# Substitutions in a minibinder for a PemK-like protein

The target was a PemK-like protein from Pseudomonadota.

Target sequence: MYIPERGDIIHLQFDPASGQEMKGNHFALVVSSKSFNQRGLAFVCPISQGVHSRSFGTVVSLMGTGLHTQGAVHCHQLKSLDWKIRQAKCKEQVPDFIVEDVLLRIEAILSD

Starting binder sequence: MSFEEAKKKAERLIKKRDLTEEEVKFIGEMLENLYTKEMSPEEVFLEIRKNYEDPRFIHIAKSILGEVFQIDFFSEEFWKLQ

Computed backbone of the complex, before any changes:
């Protein structure tokens, strides 16, 4: 059984009738540890290809990483979700320096 | 923003990263070149790529300089210069 790990890009299946999340975002970066996630929840940041030219402090671009996933990680949209109900599937893993950057930005937001 | 303010902001961002003295010096040089307009953002983008192949440092340099100067070094414009 797959258990999300920190640094995984996961695909999430959403049921609009659930009412617990916004439409349109099917990929996210897992930022919580596997030991936390194994109980069924994970902390994640959405990934999107939208315009982000003025969000330098809160987004981390995936450009230049060689990943198949395009866009940027939206660190300020950190959320907890039930990855089992959403049938999370790992698409790929980001390089360590991406997760390091995302964690630093989350920490800065929380400590400000 | 004054050059001293830009330097202090860059120093705070650098302090959170594990960078060599050589890498820190390079970011400082590019920061000064952007502030004084000795180099355009396009020229700085190319200089980073010319001097470094390590994807980790390339990402860090673009992120720090971009945040300090509000320049999106990850945009399609810069990507096309590769």
């Amino acid at each position: 059984m797959y258990i999300p790990e920190r640094g995984d890009i996961i695909h999430l299946q959403f049921d609009p009738a659930s009412g617990q999340e916004m439409k349109g975002n099917h990929f996210a970066l897992v930022v919580s540890s596997k030991s936390f996630n194994q109980r069924g929840l994970a902390f994640v940041c959405p990934i999107s290809q939208g315009v982000h030219s003025r969000s330098f402090g809160t987004v981390v671009s995936l450009m230049g990483t060689g990943l198949h996933t395009q866009g940027a990680v939206h660190c300020h949209q950190l959320k907890s979700l039930d990855w089992k109900i959403r049938q999370a599937k790992c698409k790929e893993q980001v390089p360590d320096f991406i997760v390091e950057d995302v964690l630093l930005r989350i920490e800065a937001i929380l400590s400000d | 923003m004054s050059f001293e303010e830009a330097k202090k902001k860059a120093e705070r961002l650098i302090k959170k990263r594990d960078l060599t003295e050589e890498e820190v010096k390079f970011i400082g040089e590019m920061l000064e070149n952007l502030y004084t307009k000795e180099m355009s953002p396009e020229e700085v983008f190319l200089e980073i790529r010319k001097n470094y192949e390590d994807p980790r440092f390339i990402h860090i340099a673009k992120s720090i300089l971009g945040e300090v100067f509000q320049i999106d070094f990850f945009s399609e414009e810069f990507w096309k210069l590769q």

Every structure and outcome described here was predicted by computation, and none was measured.

## Helix 4 and the loop at position 17

The first variant, R56V, ranked far worse than the starting design. R56, on the binder's helix 4, had rested against the target's F97, and with valine the binder could not be placed reliably. A short, branched side chain probably could not cover that ring as arginine's long stem had.

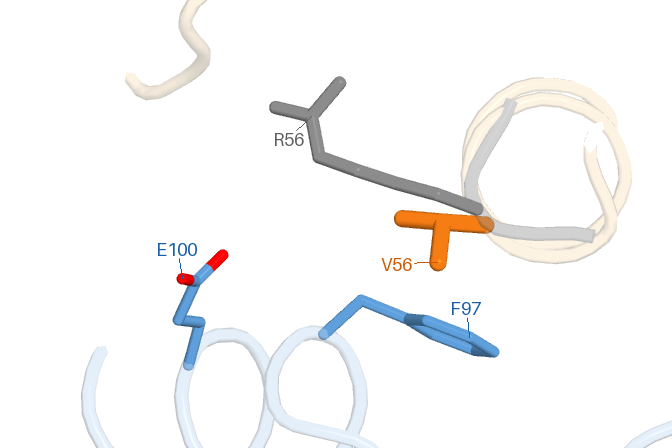
R56V laid onto the earlier pose, with the old side chain in gray, the new one in orange and target F97 and E100 in blue. These views use one predicted model apiece and draw its polar contacts as dashes; the text counts only contacts that most of the models share.

H59W, a turn along the same helix, also ranked far below the start. The histidine had touched target F97 and hydrogen-bonded to target D101, whereas the variant had no dependable pose. The larger indole may have been unable to fit beside F97 while keeping that bond.

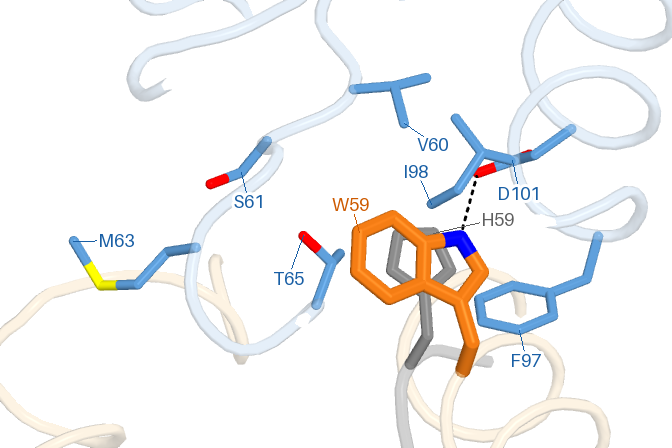
H59W among target residues including S61, F97, I98 and D101.

With R56L, the design again ranked far worse than the start. Its placement was too uncertain to show whether leucine took over the contact with target F97. Leucine suits a helix and is nonpolar, so those qualities alone seemed insufficient here.

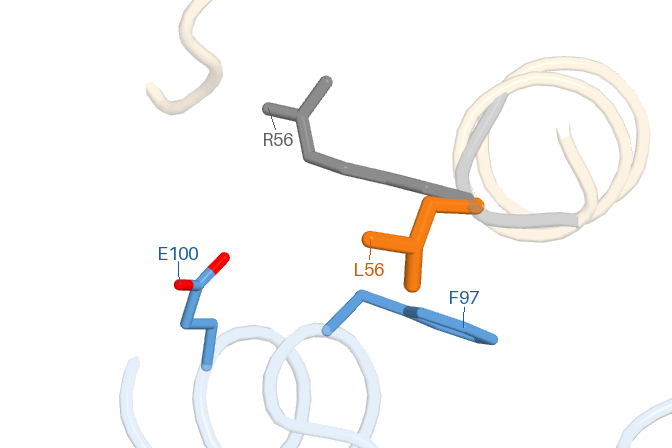
R56L overlaid on the earlier pose beside target F97 and E100.

R17K, in the loop after the binder's helix 1, ranked far lower than the starting design. R17 had lain against target D101 and L104 and formed a salt bridge with D101. Lysine kept the charge but gave no convincing complex, suggesting that the reach or flat shape of arginine's guanidinium group mattered.

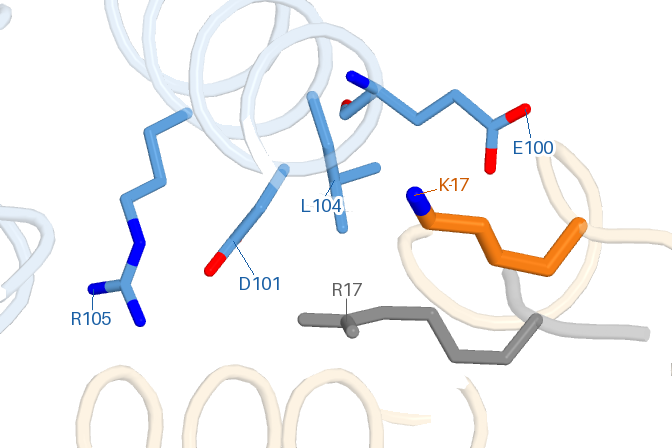
R17K with target E100, D101, L104 and R105.

## The contact loops and the length of helix 4

Q70G ranked far worse than the start. The glutamine, in the loop after the binder's helix 4, had leaned on target F56, and the variant's position was unresolved. Glycine removed that side chain and may also have made the loop more mobile.

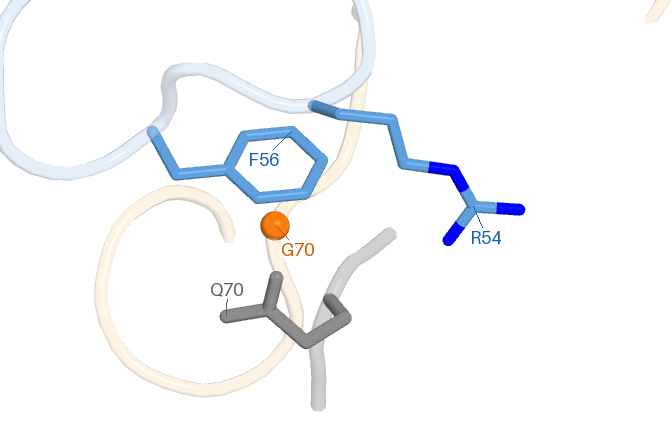
Q70G superimposed on the earlier pose near target R54 and F56.

The substitution R17Y likewise ranked far below the starting design, with no trustworthy pose. Tyrosine could in principle cover target L104, but it had no positive charge to pair with target D101. Together with the lysine variant, this pointed to a need for both arginine's charge and its shape.

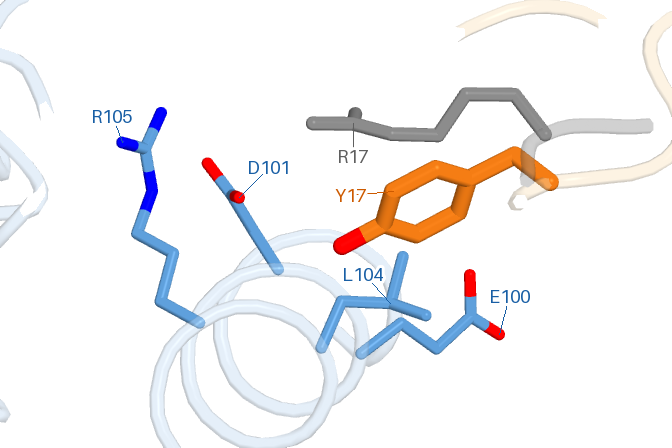
R17Y on the earlier pose, with target E100, D101, L104 and R105.

G66N, on the binder's helix 4, ranked worse than the start. Glycine had only grazed target F56, and with asparagine the docking became uncertain. There may have been little room for a side chain, but so faint a contact did not explain the result.

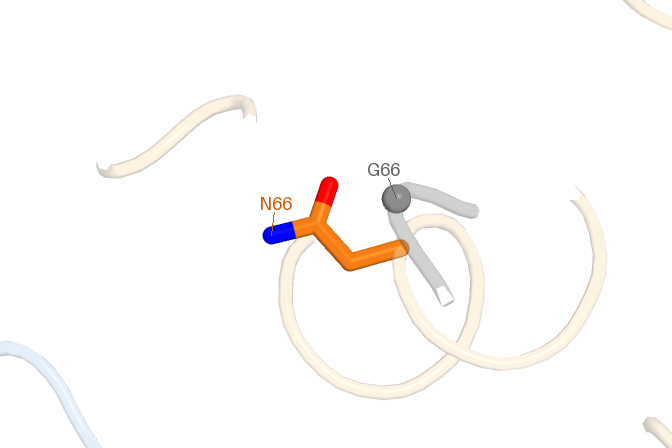
G66N, with no target residue near enough to be drawn.

Next came F74Y, which ranked far lower than the start. This binder loop residue had set its ring against target S61, and adding a hydroxyl left the complex poorly defined. The extra polar group may have been crowded or lacked a partner.

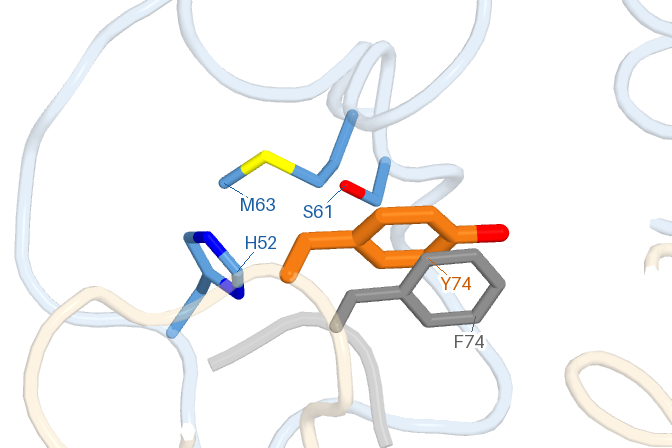
F74Y laid onto the earlier pose by target H52, S61 and M63.

F74S also ranked far worse than the starting design. Serine removed the ring that had met target S61, and no reliable arrangement emerged. Since both a larger and a smaller hydroxyl-bearing residue fared badly, the site appeared to prefer a plain nonpolar ring.

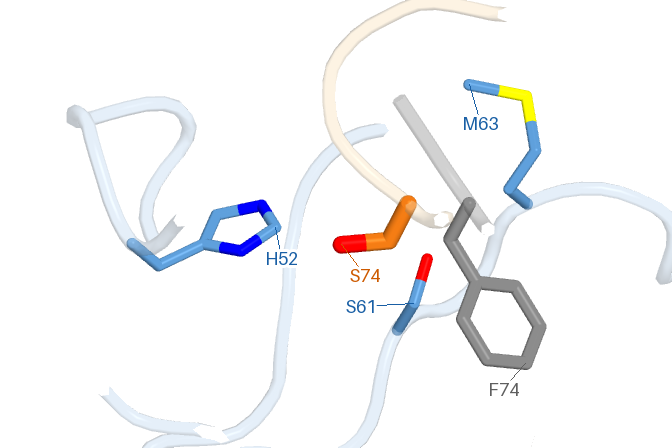
F74S overlaid on the earlier pose, with target H52, S61 and M63.

Back on helix 4, E67I ranked lower than the start. The binder's glutamate had formed a salt bridge with target R105, while the variant could not be positioned with confidence. Isoleucine cannot pair with a charge, which plausibly accounted for the drop.

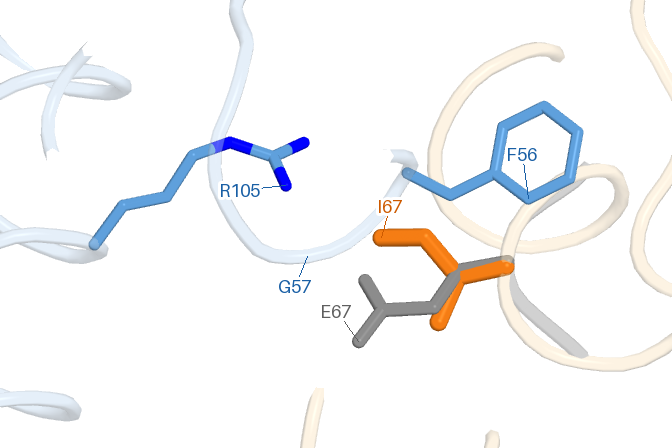
E67I on the earlier pose near target F56, G57 and R105.

R56W ranked far below the starting design. Tryptophan might have stacked on target F97 where arginine had lain, but the prediction settled on no clear complex. Aromatic bulk seemed no better a replacement than valine or leucine.

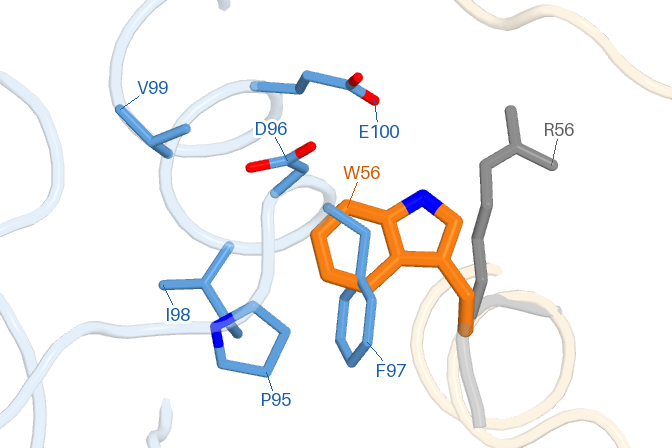
R56W superimposed on the earlier pose beside target P95 through E100.

## Helix 1, helix 5 and the patch around target F97

K16R, on the binder's helix 1, ranked far better than the start and became the best design so far. Lysine had rested on target L104, whereas arginine hydrogen-bonded to that residue's backbone, perhaps helped by its longer reach and additional donors.

Contacts also shifted on helix 4. Binder H59 gained a hydrogen bond to the backbone of target S61 and a contact with target I98, but lost its bond to target D101. Binder S63 lost its bond to target R105. The benefit may therefore have involved a wider resettling of the interface.

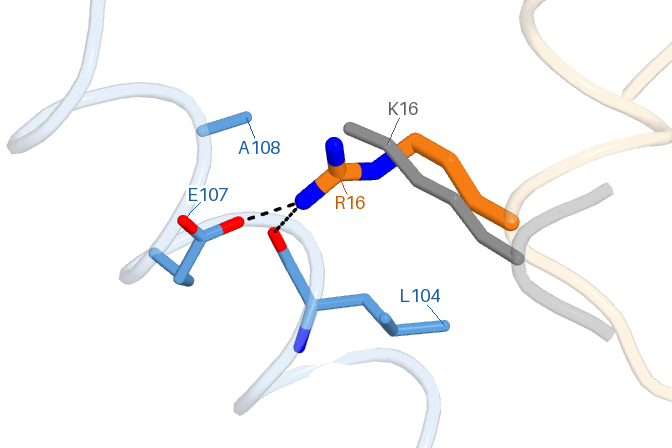
K16R with target L104, E107 and A108.

Added to the K16R design, R56Y ranked far worse and was not kept. In that background, binder R56 both touched target F97 and formed a salt bridge with target E100, while tyrosine left the pose in doubt. Every replacement tried here was uncharged, so the position probably needed a positive tip as well as a nonpolar stem.

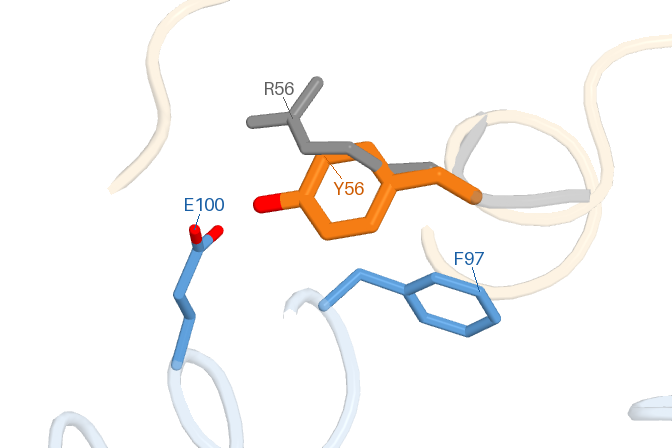
R56Y laid onto the earlier pose next to target F97 and E100.

W79Y, on the binder's helix 5, ranked far higher than the best design so far and was carried forward with K16R. Tyrosine lay against target M63 and G64, just as tryptophan had. The smaller ring may have fitted this target loop more comfortably, though the unchanged partners did not explain so large a gain.

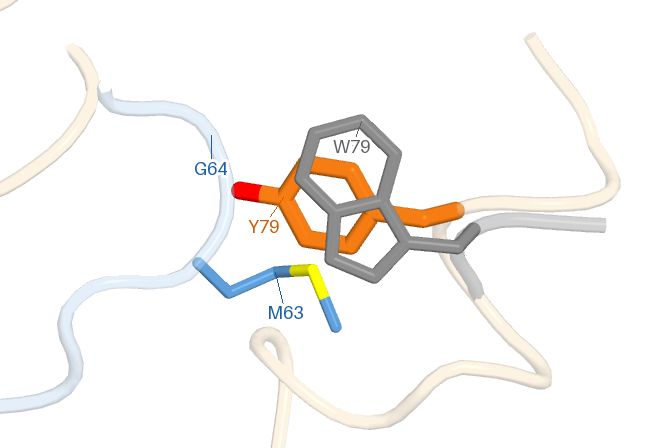
W79Y beside target M63 and G64.

## Positions 17 and 70, and helix 3

R17F ranked far worse than the design carrying K16R and W79Y. Binder R17 had paired with target D101 and touched L104, although it sat near the like charge of target R105. Phenylalanine removed that potential repulsion and lay against target E100, D101 and L104, but gave up the salt bridge.

Elsewhere, binder R16 gained contact with target L104, binder S63 gained hydrogen bonds to target D101 and R105, and binder E67 lost contact with target F56. The additions apparently did not make up for placing a nonpolar ring against acidic side chains, and arginine stayed.

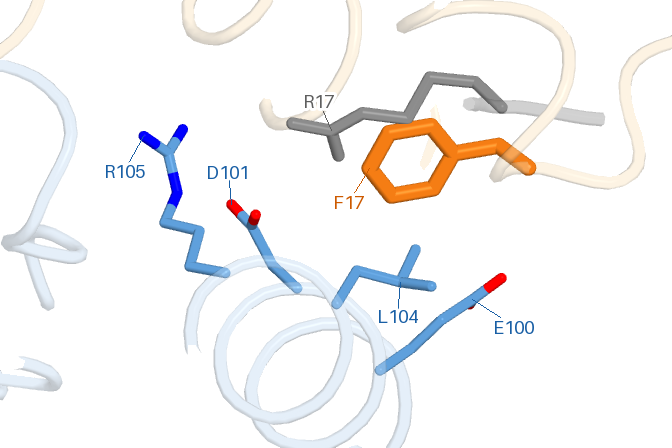
R17F with target E100, D101, L104 and R105.

With R49N, on the binder's helix 3, the variant ranked better than the best design so far, and the substitution joined K16R and W79Y. Neither residue at this position made a persistent contact with the target, although binder H59 now rested against target D101. The effect was presumably indirect, and the contacts left its cause open.

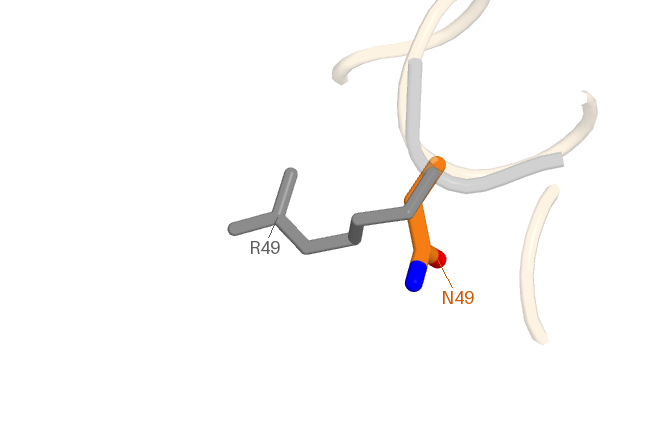
R49N, with no target residue close enough to appear.

Q70I ranked far lower than the design with those three substitutions. Binder Q70 had sat against target F56, whereas isoleucine only brushed target S53 and F56. As with glycine, the likely problem was lost reach, for which greater hydrophobicity did not compensate.

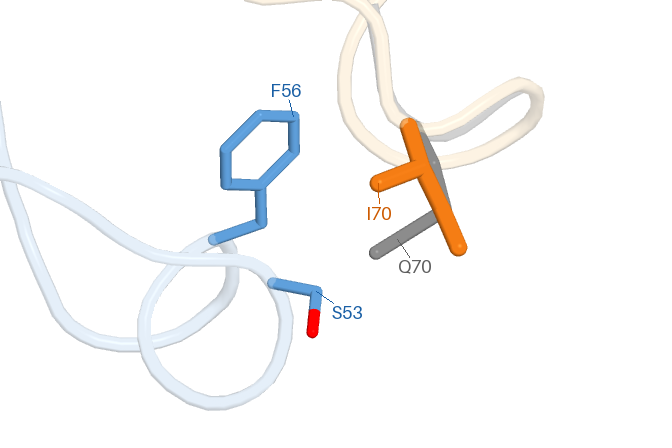
Q70I near target S53 and F56.

## The whole interface

The best design overall carried K16R, R49N and W79Y. It ranked far better than the start, and its interface was predicted with confidence.

Final binder sequence: MSFEEAKKKAERLIKRRDLTEEEVKFIGEMLENLYTKEMSPEEVFLEINKNYEDPRFIHIAKSILGEVFQIDFFSEEFYKLQ

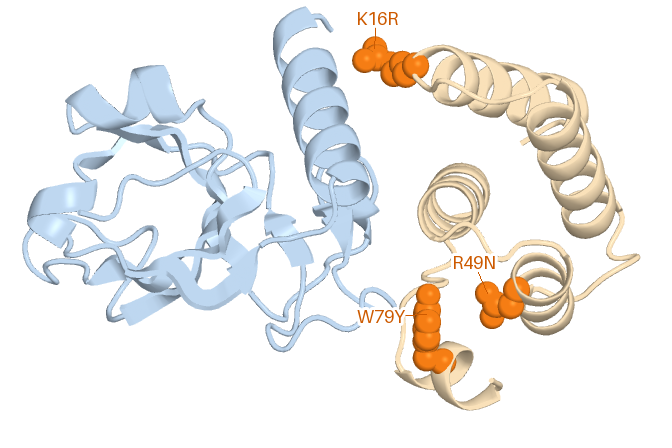
The final complex, with the target in pale blue, the binder in pale orange and the side chains changed by K16R, R49N and W79Y as orange spheres.

Along the target's stretch from F97 to D112, the predictions favored side chains that combined packing with a polar interaction. In the final model, binder R16 touched target A108 and formed a salt bridge with D112. Binder R17 did the same with target L104 and D101, and binder R56 with target F97 and E100. Binder P55 and H59 also covered target F97, with the histidine hydrogen-bonded to target D101. The target's R105 was matched by an acidic side chain, binder E67.

Across the patch from target F56 to G64, the predictions favored particular sizes and shapes. Binder E67, Q70 and D72 gathered around target F56, with glycine preferred to asparagine at binder position 66. Phenylalanine at binder position 74 met target S61 and M63, and tyrosine was preferred to tryptophan at position 79, against target M63 and G64. Away from the contacts, asparagine was favored over arginine at binder position 49.

The predictions argued against replacing binder R17, R56, H59, E67 or Q70 with the hydrophobic or aromatic residues tried, and against shrinking Q70 or F74. Even the conservative R17K and F74Y were strongly disfavored, so at these positions the modelled binding appeared to depend on exact side-chain shape as well as chemical class.